# Nanobody mutations against a DUF5655 domain-containing protein

The nanobody covers a surface made of a helical face, the amino-terminal segment and a loop from late in the chain of its target, a DUF5655 domain-containing protein from a Clostridiales bacterium. This surface mixes nonpolar side chains with several charged ones.

Target sequence: MDLAFAELDFFRDGQDKLPIYLALRADFTALAPGCEVRVHKTSISFSAPRPFVYVGFPFRKNYKGWPDRHLVISFNADGPREHPQVVQSTFIRNKLYTIHAVVPYPGELDPELLGMVRFSLHYRNPSGGKT

Starting nanobody: EVQLLESGGGLVQPGGSLRLSCAASGRTFRIHAMGWFRQAPGKGREFVATIRRSDGSTYYGDSVKGRFTISRDNSKNTAYLQMNSLRAEDTAVYYCAALLVPVSIPDIPALYTYWGQGTQVTVSS

This is the structural model for those sequences.
């Protein structure tokens, strides 16, 4: 699926972060071929069919120790996650957490972090007897 | 990651020809398209040409259309730029670049994730 104008427009005031997004988009669309990419006011969601990861601008500029140029990815898990790029695990309800990770680079996503996004994909979109 | 290595630059007389190569290594399965940009002193990077991995579709900048031909050898993960009828205005550093994301019009540098270090092409008497 070709990159949409809305995706480019999302970065009109953060063009220095577009290279990070494009690398993430490549990783997430490879992880879930045919996933839907939707642009919202403050995030871009990847869904297959339910959202499994969001990409957004940092909502707090006080992520101290991180380069100014970064994006935040958000995805779900059954509990907290620990990784150098994970800055927050937020409890939502029993067996449901939102994990927030900082991505300060325009290259391939860290393999452990991509594995956590893969978990989110299947956790949000269980096969339920489907193949 | 992907690494790109350009070769084939040099000095050539007006009207001459030159062939650039760009070899990709690393996780090359991620590459959607490979292309070339050029940068003359004091100018931004200008789109030259891009070739799509899947079907070999080609895209050319207006200033080089009809004179330059981009091609690819899939077995070597290499793109080639055949430059004919060279002019002084073609003098620049030529950069190979890799596009990971399918786009309709692949002519903006910001769309490209990986870049080579560049090779100098000089067209002069």
């Amino acid at each position: 699926m070709d990159l949409a104008f809305a995706e480019l427009d999302f970065f009109r005031d953060g063009q220095d972060k577009l290279p990070i997004y494009l690398a993430l988009r490549a990783d997430f669309t490879a992880l879930a071929p045919g996933c839907e990419v939707r642009v919202h006011k403050t995030s871009i969601s990847f869904s297959a069919p339910r959202p499994f990861v969001y990409v957004g601008f940092p909502f707090r500029k006080n992520y101290k120790g991180w380069p100014d140029r970064h994006l935040v990815i958000s995805f779900n898990a059954d509990g907290p996650r620990e990784h150098p790029q994970v800055v927050q695990s937020t409890f939502i309800r029993n067996k449901l957490y939102t994990i927030h990770a900082v991505v300060p680079y325009p290259g391939e996503l860290d393999p452990e972090l991509l594995g956590m996004v893969r978990f989110s994909l299947h956790y949000r979109n269980p096969s339920g007897g489907k193949t | 990651e992907v690494q790109l290595l350009e070769s084939g630059g040099g000095l050539v007389q007006p009207g001459g020809s030159l062939r650039l190569s760009c070899a990709a290594s690393g996780r090359t399965f991620r590459i959607h398209a490979m292309g070339w940009f050029r940068q003359a002193p004091g100018k931004g990077r200008e789109f030259v040409a891009t070739i799509r991995r899947s079907d070999g579709s080609t895209y050319y900048g207006d200033s080089v259309k009809g004179r330059f031909t981009i091609s690819r050898d899939n077995s070597k993960n290499t793109a080639y730029l055949q430059m004919n009828s060279l002019r002084a205005e073609d003098t620049a550093v030529y950069y190979c670049a890799a596009l990971l994301v399918p786009v309709s019009i692949p002519d903006i540098p910001a769309l490209y994730t990986y870049w080579g270090q560049g090779t100098q092409v000089t067209v002069s008497s």

At the start, the binder's third complementarity-determining loop (CDR3) lays Leu100 and Val101 against the helix, and Pro102, Val103 and Ser104 along the target's first residues. Arg27 and Arg30 in the binder's CDR1 pair with target Glu108 and Asp27, respectively, while framework Glu1 hydrogen-bonds with target Glu108. All structures here are models, and every effect on binding is a computed estimate that no experiment has tested. Mutations are always in the binder, and the starting nanobody is the first working design.

Round 1. Changing arginine 30 to asparagine and leucine 100 to methionine makes predicted binding much weaker. Arg30 forms a salt bridge with target Asp27 and rests against target Glu108, while Leu100 covers target Ala26. The variant has no reliable modeled placement. Neutral asparagine cannot keep the charge pair, a plausible cost, but methionine may also contribute.

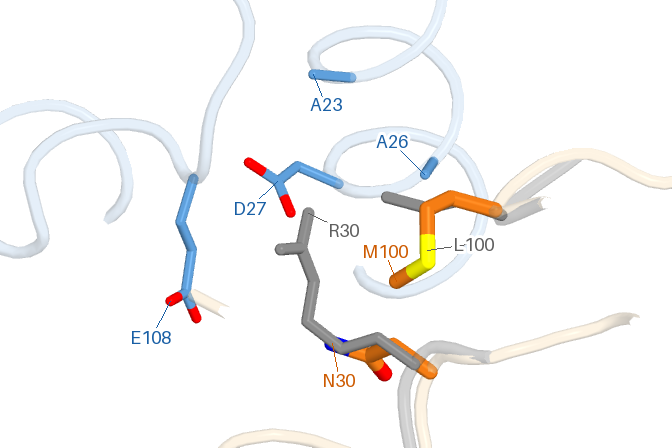
Arginine 30 to asparagine and leucine 100 to methionine near target Ala26, Asp27 and Glu108, with old side chains gray, new ones orange and target residues blue. Dashes in these pictures mark polar contacts in a single prediction; the text counts only contacts that most of the models share.

Round 2. With arginine 27 to tyrosine in CDR1 and threonine 113 to methionine in CDR3, predicted binding is far weaker. Tyrosine removes the charge that pairs with target Glu108, and methionine lengthens a side chain that only grazes target Leu22 and Pro106. The new contacts are uncertain, and the two effects cannot be separated.

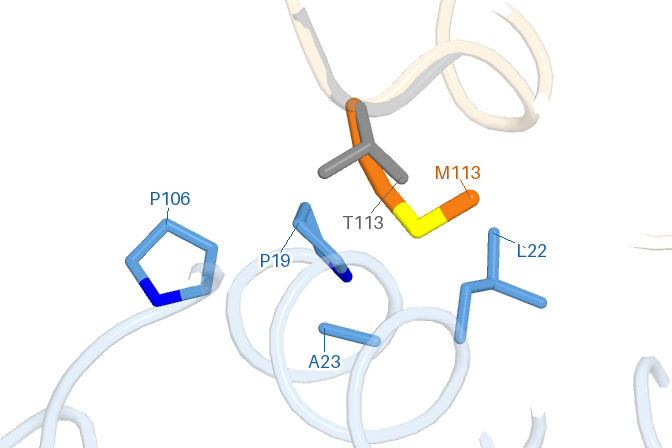
Threonine 113 to methionine beside target Pro19, Leu22, Ala23 and Pro106.

Round 3. Proline 102 to isoleucine and valine 103 to tyrosine together weaken predicted binding sharply. Pro102 lies against target Met1 and Asp2 and shares a backbone hydrogen bond with target Leu3, which Val103 also contacts. The variant cannot be placed with confidence. Losing proline's rigidity or adding a bulky ring may disturb this close backbone pairing.

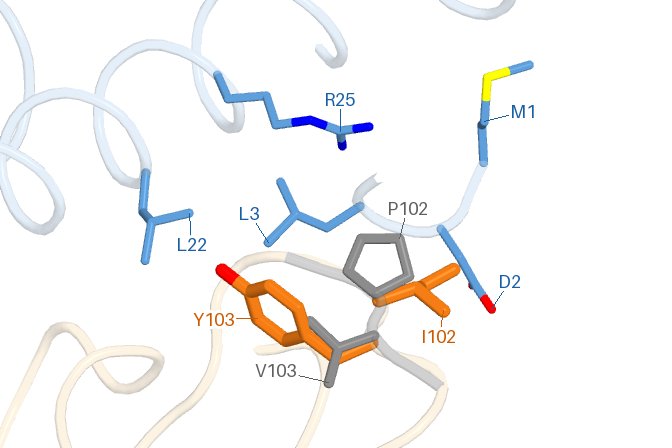
Proline 102 to isoleucine and valine 103 to tyrosine with target Met1, Asp2 and Leu3.

Round 4. The mutation is arginine 27 to histidine, and predicted binding is stronger. The salt bridge to target Glu108 becomes a hydrogen bond, packing against that glutamate persists, and binder Glu1 now leans on it too. The compact ring may fit this shared site better than a long, flexible arginine. His27 enters the working design.

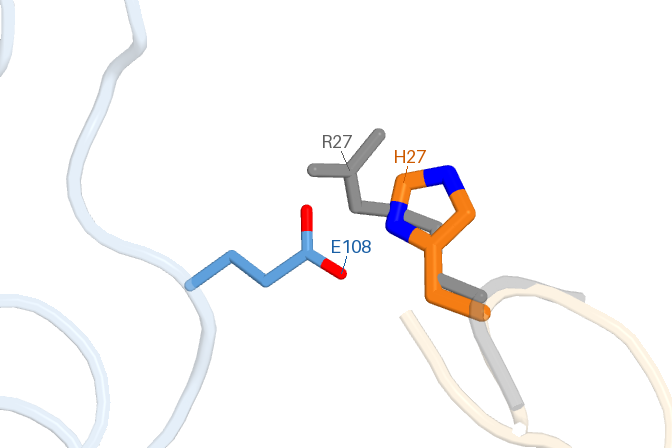
Arginine 27 to histidine next to target Glu108.

Round 5. Serine 104 to glutamate and leucine 111 to phenylalanine, both in CDR3, give much weaker predicted binding. Ser104, hydrogen-bonded to target Asp2 in the starting model, has only marginal contact with it here, and Leu111 brushes target Leu3, Leu8 and Leu22. With no dependable pose for the variant, these light contacts do not explain the loss.

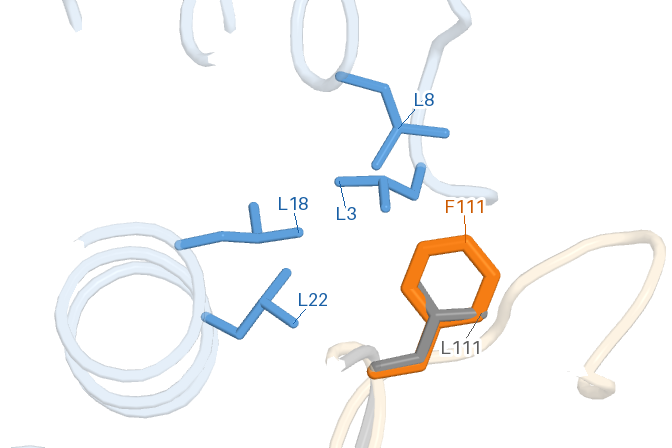
Leucine 111 to phenylalanine among target Leu3, Leu8, Leu18 and Leu22.

Round 6. After threonine 113 to phenylalanine and tyrosine 114 to histidine, predicted binding falls steeply. At this end of CDR3, Thr113 lightly meets target Leu22, Ala23 and Pro106, and Tyr114 skims target Gly107 and Glu108. The variant's position is unresolved. Phenylalanine may be too large, or histidine may be a poor substitute for the tyrosine ring.

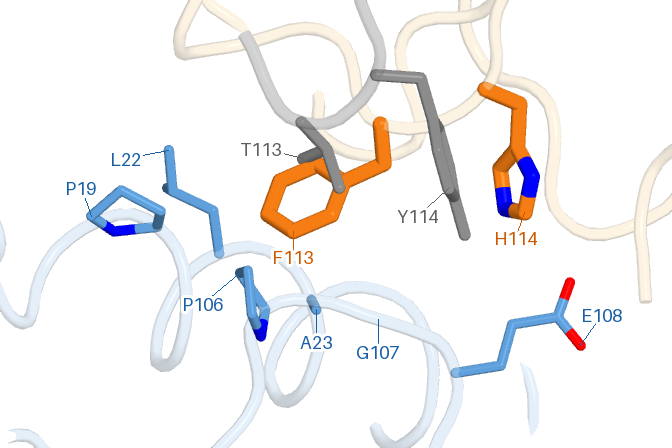
Threonine 113 to phenylalanine and tyrosine 114 to histidine near target Leu22, Pro106, Gly107 and Glu108.

Round 7. Phenylalanine 29 to serine in CDR1 and serine 104 to glutamate together strengthen predicted binding. Position 29 has no consistent target contact before or after, and Glu104, like the serine, only grazes target Asp2. The contacts do not explain the gain, and neither mutation can take the credit alone. Glu104 is tolerated here, which casts suspicion on Phe111 in round 5. Ser29 and Glu104 both join the working design.

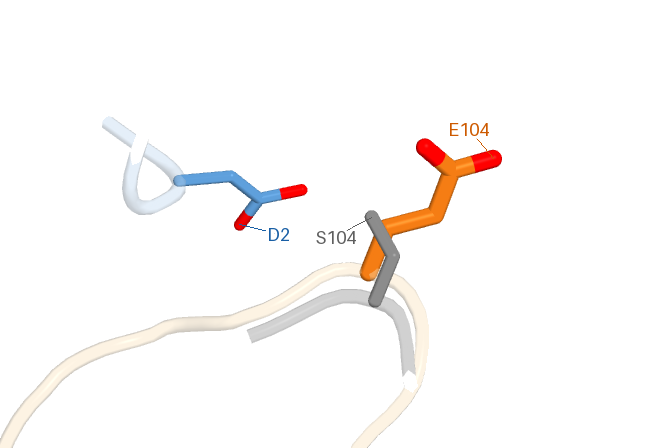
Serine 104 to glutamate beside target Asp2.

Round 8. Pairing valine 101 to threonine with alanine 110 to valine in CDR3 leaves predicted binding far weaker. In the working design, Val101 nestles against target Leu3, Leu22 and Arg25, while Ala110 just reaches target Leu18 and Leu22. No trustworthy pose emerges. Threonine keeps valine's shape but would put a hydroxyl in largely nonpolar surroundings, although Val110 could share the blame.

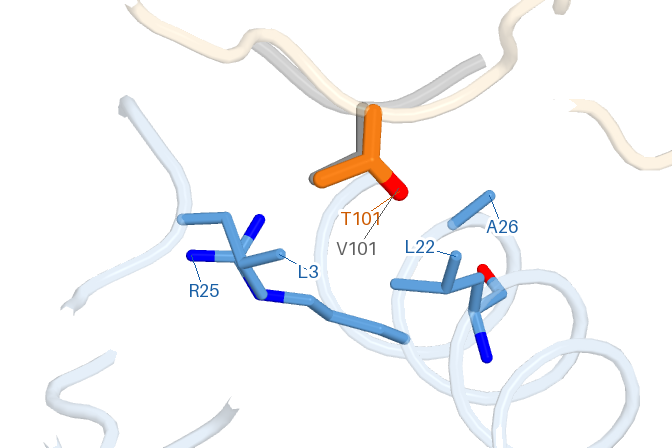
Valine 101 to threonine with target Leu3, Leu22, Arg25 and Ala26.

Round 9. This round combines leucine 100 to isoleucine with leucine 111 to asparagine, and predicted binding is much weaker. Isoleucine shifts the branch point of the side chain covering target Ala26. Asparagine brings a polar amide to a position bordering target Leu3, Leu8 and Leu22. Either could spoil the fit, but the modeled complex is too uncertain to tell.

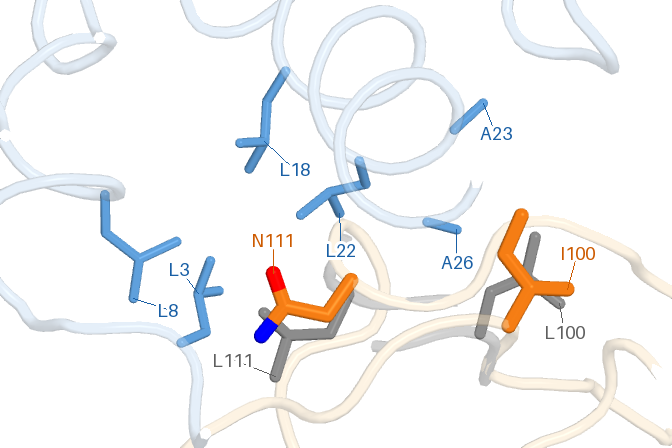
Leucine 100 to isoleucine and leucine 111 to asparagine near target Leu3, Leu8, Leu22 and Ala26.

Round 10. Mutating histidine 27 to arginine, the starting residue, greatly weakens predicted binding. His27 hydrogen-bonds to target Glu108 and sits against it, whereas the arginine variant finds no convincing placement. This single mutation agrees with round 4 and shows that the preference for histidine persists alongside Ser29 and Glu104.

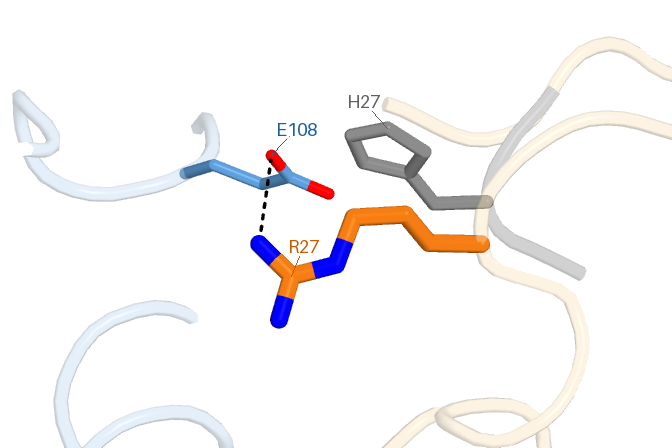
Histidine 27 to arginine beside target Glu108.

Round 11. Histidine 27 to arginine now comes with tyrosine 112 to tryptophan in CDR3, and predicted binding is again far weaker. Here Arg27 does rest on target Glu108 and form a salt bridge, but binder Val101 loses its packing against target Leu3. Neither residue at position 112 holds a steady target contact. A modeled salt bridge evidently does not guarantee a better interface, and tryptophan does not rescue the arginine variant.

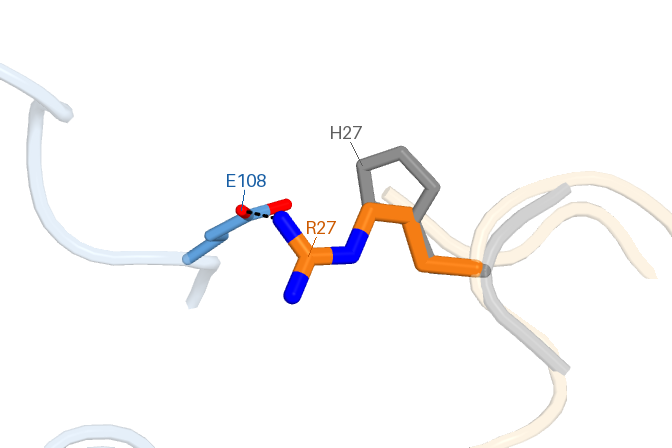
Histidine 27 to arginine, drawn with target Glu108.

Round 12. Valine 101 to leucine plus leucine 111 to phenylalanine produces a large drop in predicted binding. Val101 fits against target Leu3, Leu22 and Arg25, and Leu111 skirts the same two leucines and target Leu8. Both replacements are nonpolar but larger, so crowding is a reasonable guess, though there is no firm pose to confirm it.

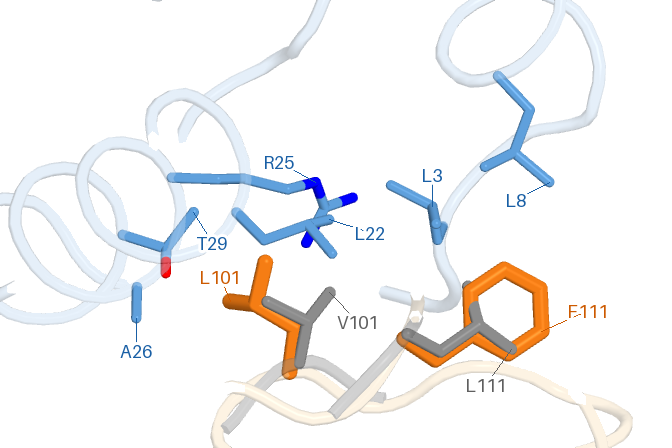
Valine 101 to leucine and leucine 111 to phenylalanine among target Leu3, Leu8, Leu22 and Arg25.

Round 13. On its own, tyrosine 114 to isoleucine makes predicted binding much weaker. Tyr114 has only glancing contact with target Gly107 and Glu108, too little to explain why the variant lacks a reliable pose. The tyrosine may instead support the base of CDR3, a role that histidine in round 6 might also fail to fill.

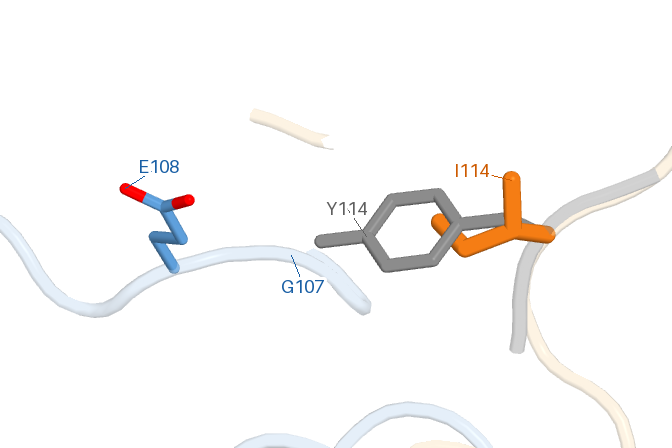
Tyrosine 114 to isoleucine near target Gly107 and Glu108.

Round 14. With leucine 100 to tyrosine and valine 103 to threonine, predicted binding weakens greatly. The original residues make nonpolar contacts with target Ala26 and Leu3, respectively, and their replacements cannot be located with confidence. Both add a hydroxyl, and tyrosine adds bulk as well, which may suit these hydrocarbon partners poorly.

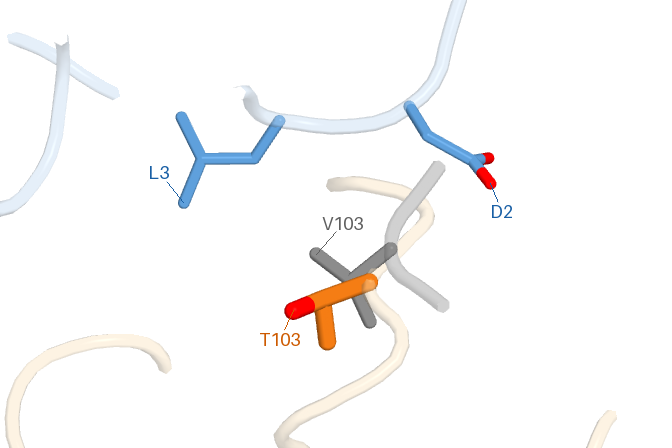
Valine 103 to threonine beside target Asp2 and Leu3.

Round 15. The mutations are leucine 100 to isoleucine and valine 101 to isoleucine, and the result is far weaker predicted binding. Leu100 covers target Ala26, and Val101 meets target Leu3, Leu22 and Arg25. The variant has no well-defined bound position despite staying nonpolar, which suggests that exact shape matters at one or both sites.

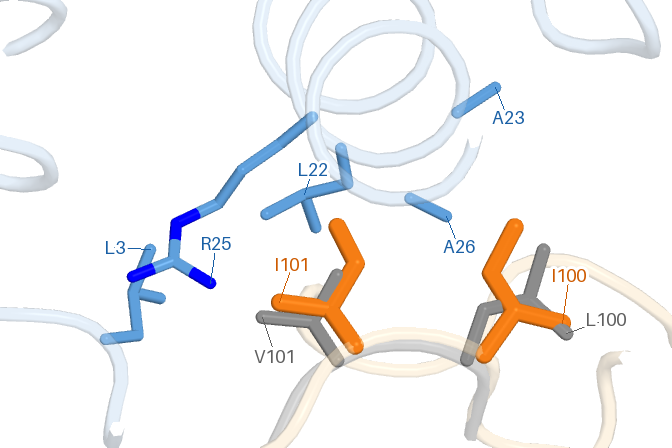
Leucine 100 to isoleucine and valine 101 to isoleucine with target Leu3, Leu22, Arg25 and Ala26.

Round 16. Changing leucine 111 to arginine and threonine 113 to tyrosine weakens predicted binding by a wide margin. Leu111 borders target Leu3, Leu8 and Leu22, which offer no partner for a charge. Thr113 just reaches target Leu22 and Pro106, where a ring may be too bulky, as in round 6. Both explanations are tentative because the variant's placement is uncertain.

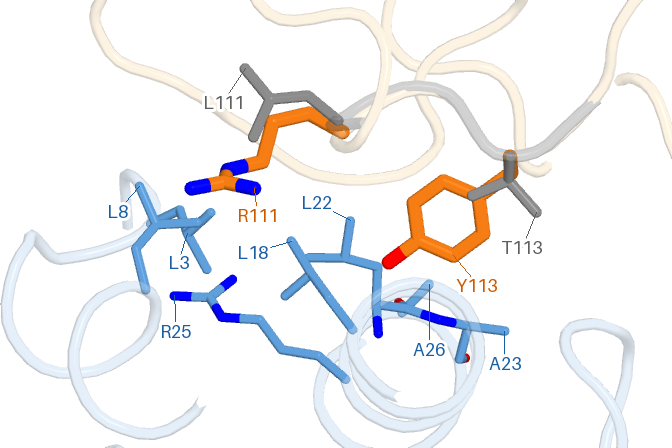
Leucine 111 to arginine and threonine 113 to tyrosine near target Leu3, Leu8, Leu22 and Ala23.

Round 17. Alanine 110 to leucine and threonine 113 to valine give stronger predicted binding. Where Ala110 scarcely meets target Leu18 and Leu22, Leu110 settles against target Gln15 and Pro19. Val113 swaps threonine's hydroxyl for a methyl and turns light contact with target Leu22 and Pro106 into close packing. Binder Val101 meanwhile gains target Ala26 and loses target Leu3 and Leu22. Broader nonpolar coverage of the helix probably outweighs those losses, though each mutation's share is unknown. Both enter the working design.

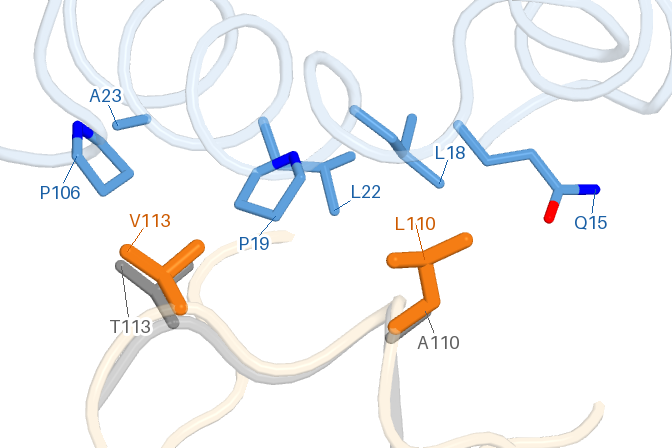
Alanine 110 to leucine and threonine 113 to valine with target Gln15, Pro19, Leu22 and Pro106.

Round 18. Following proline 102 to glycine and valine 103 to arginine, predicted binding is much weaker. The original pair holds target Met1, Asp2 and Leu3 through packing and a backbone hydrogen bond, and the variant yields no credible pose. Glycine may loosen the loop, while arginine would set a long, charged side chain beside target Leu3. Neither is kept.

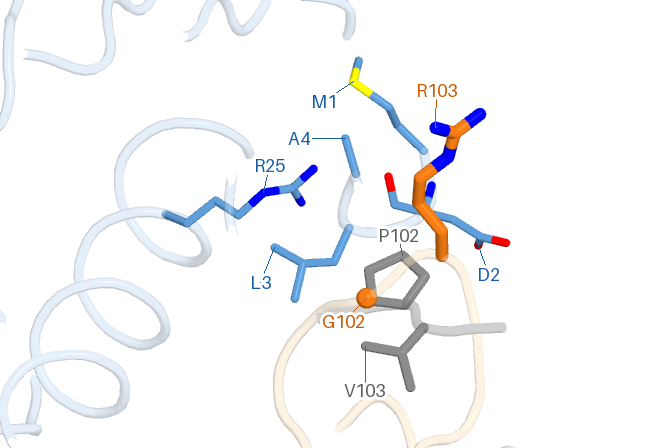
Proline 102 to glycine and valine 103 to arginine near target Met1, Asp2, Leu3 and Arg25.

The best design overall is the working design from round 17, with much stronger predicted binding than the start and a confidently modeled interface. It carries arginine 27 to histidine, phenylalanine 29 to serine, serine 104 to glutamate, alanine 110 to leucine and threonine 113 to valine.

Final nanobody: EVQLLESGGGLVQPGGSLRLSCAASGHTSRIHAMGWFRQAPGKGREFVATIRRSDGSTYYGDSVKGRFTISRDNSKNTAYLQMNSLRAEDTAVYYCAALLVPVEIPDIPLLYVYWGQGTQVTVSS

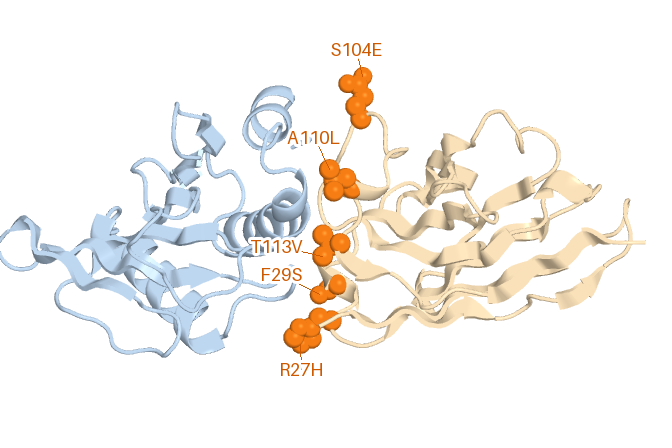
The whole final complex, with the target pale blue, the binder pale orange and side chains that differ from the start as orange spheres.

Against this target, the predictions favor polar contacts at Asp27 and Glu108 combined with a closely fitted, nonpolar CDR3. Binder His27 is preferred over arginine at target Glu108, where binder Glu1 adds hydrogen bonds, and binder Arg30 keeps its salt bridge to target Asp27. Along the helix, the favored side chains are aliphatic and of modest size: Leu100 and Val101 over target Ala26 and Arg25, Leu110 on target Gln15 and Pro19, and Val113 against target Leu22 and the nearby loop residue Pro106. Binder Pro102 and Val103 hold the target's amino terminus.

The predictions also favor keeping binder Leu111 and Tyr114 despite their light contacts, and they support Ser29 and Glu104 only as a pair. They argue against reshaping binder positions 100 to 103 or making them polar, against polar, charged or aromatic residues at 111, and against large side chains at 113. These cautions rest on paired mutations, so they are less certain than the preferences for His27 and Tyr114, which single mutations isolate.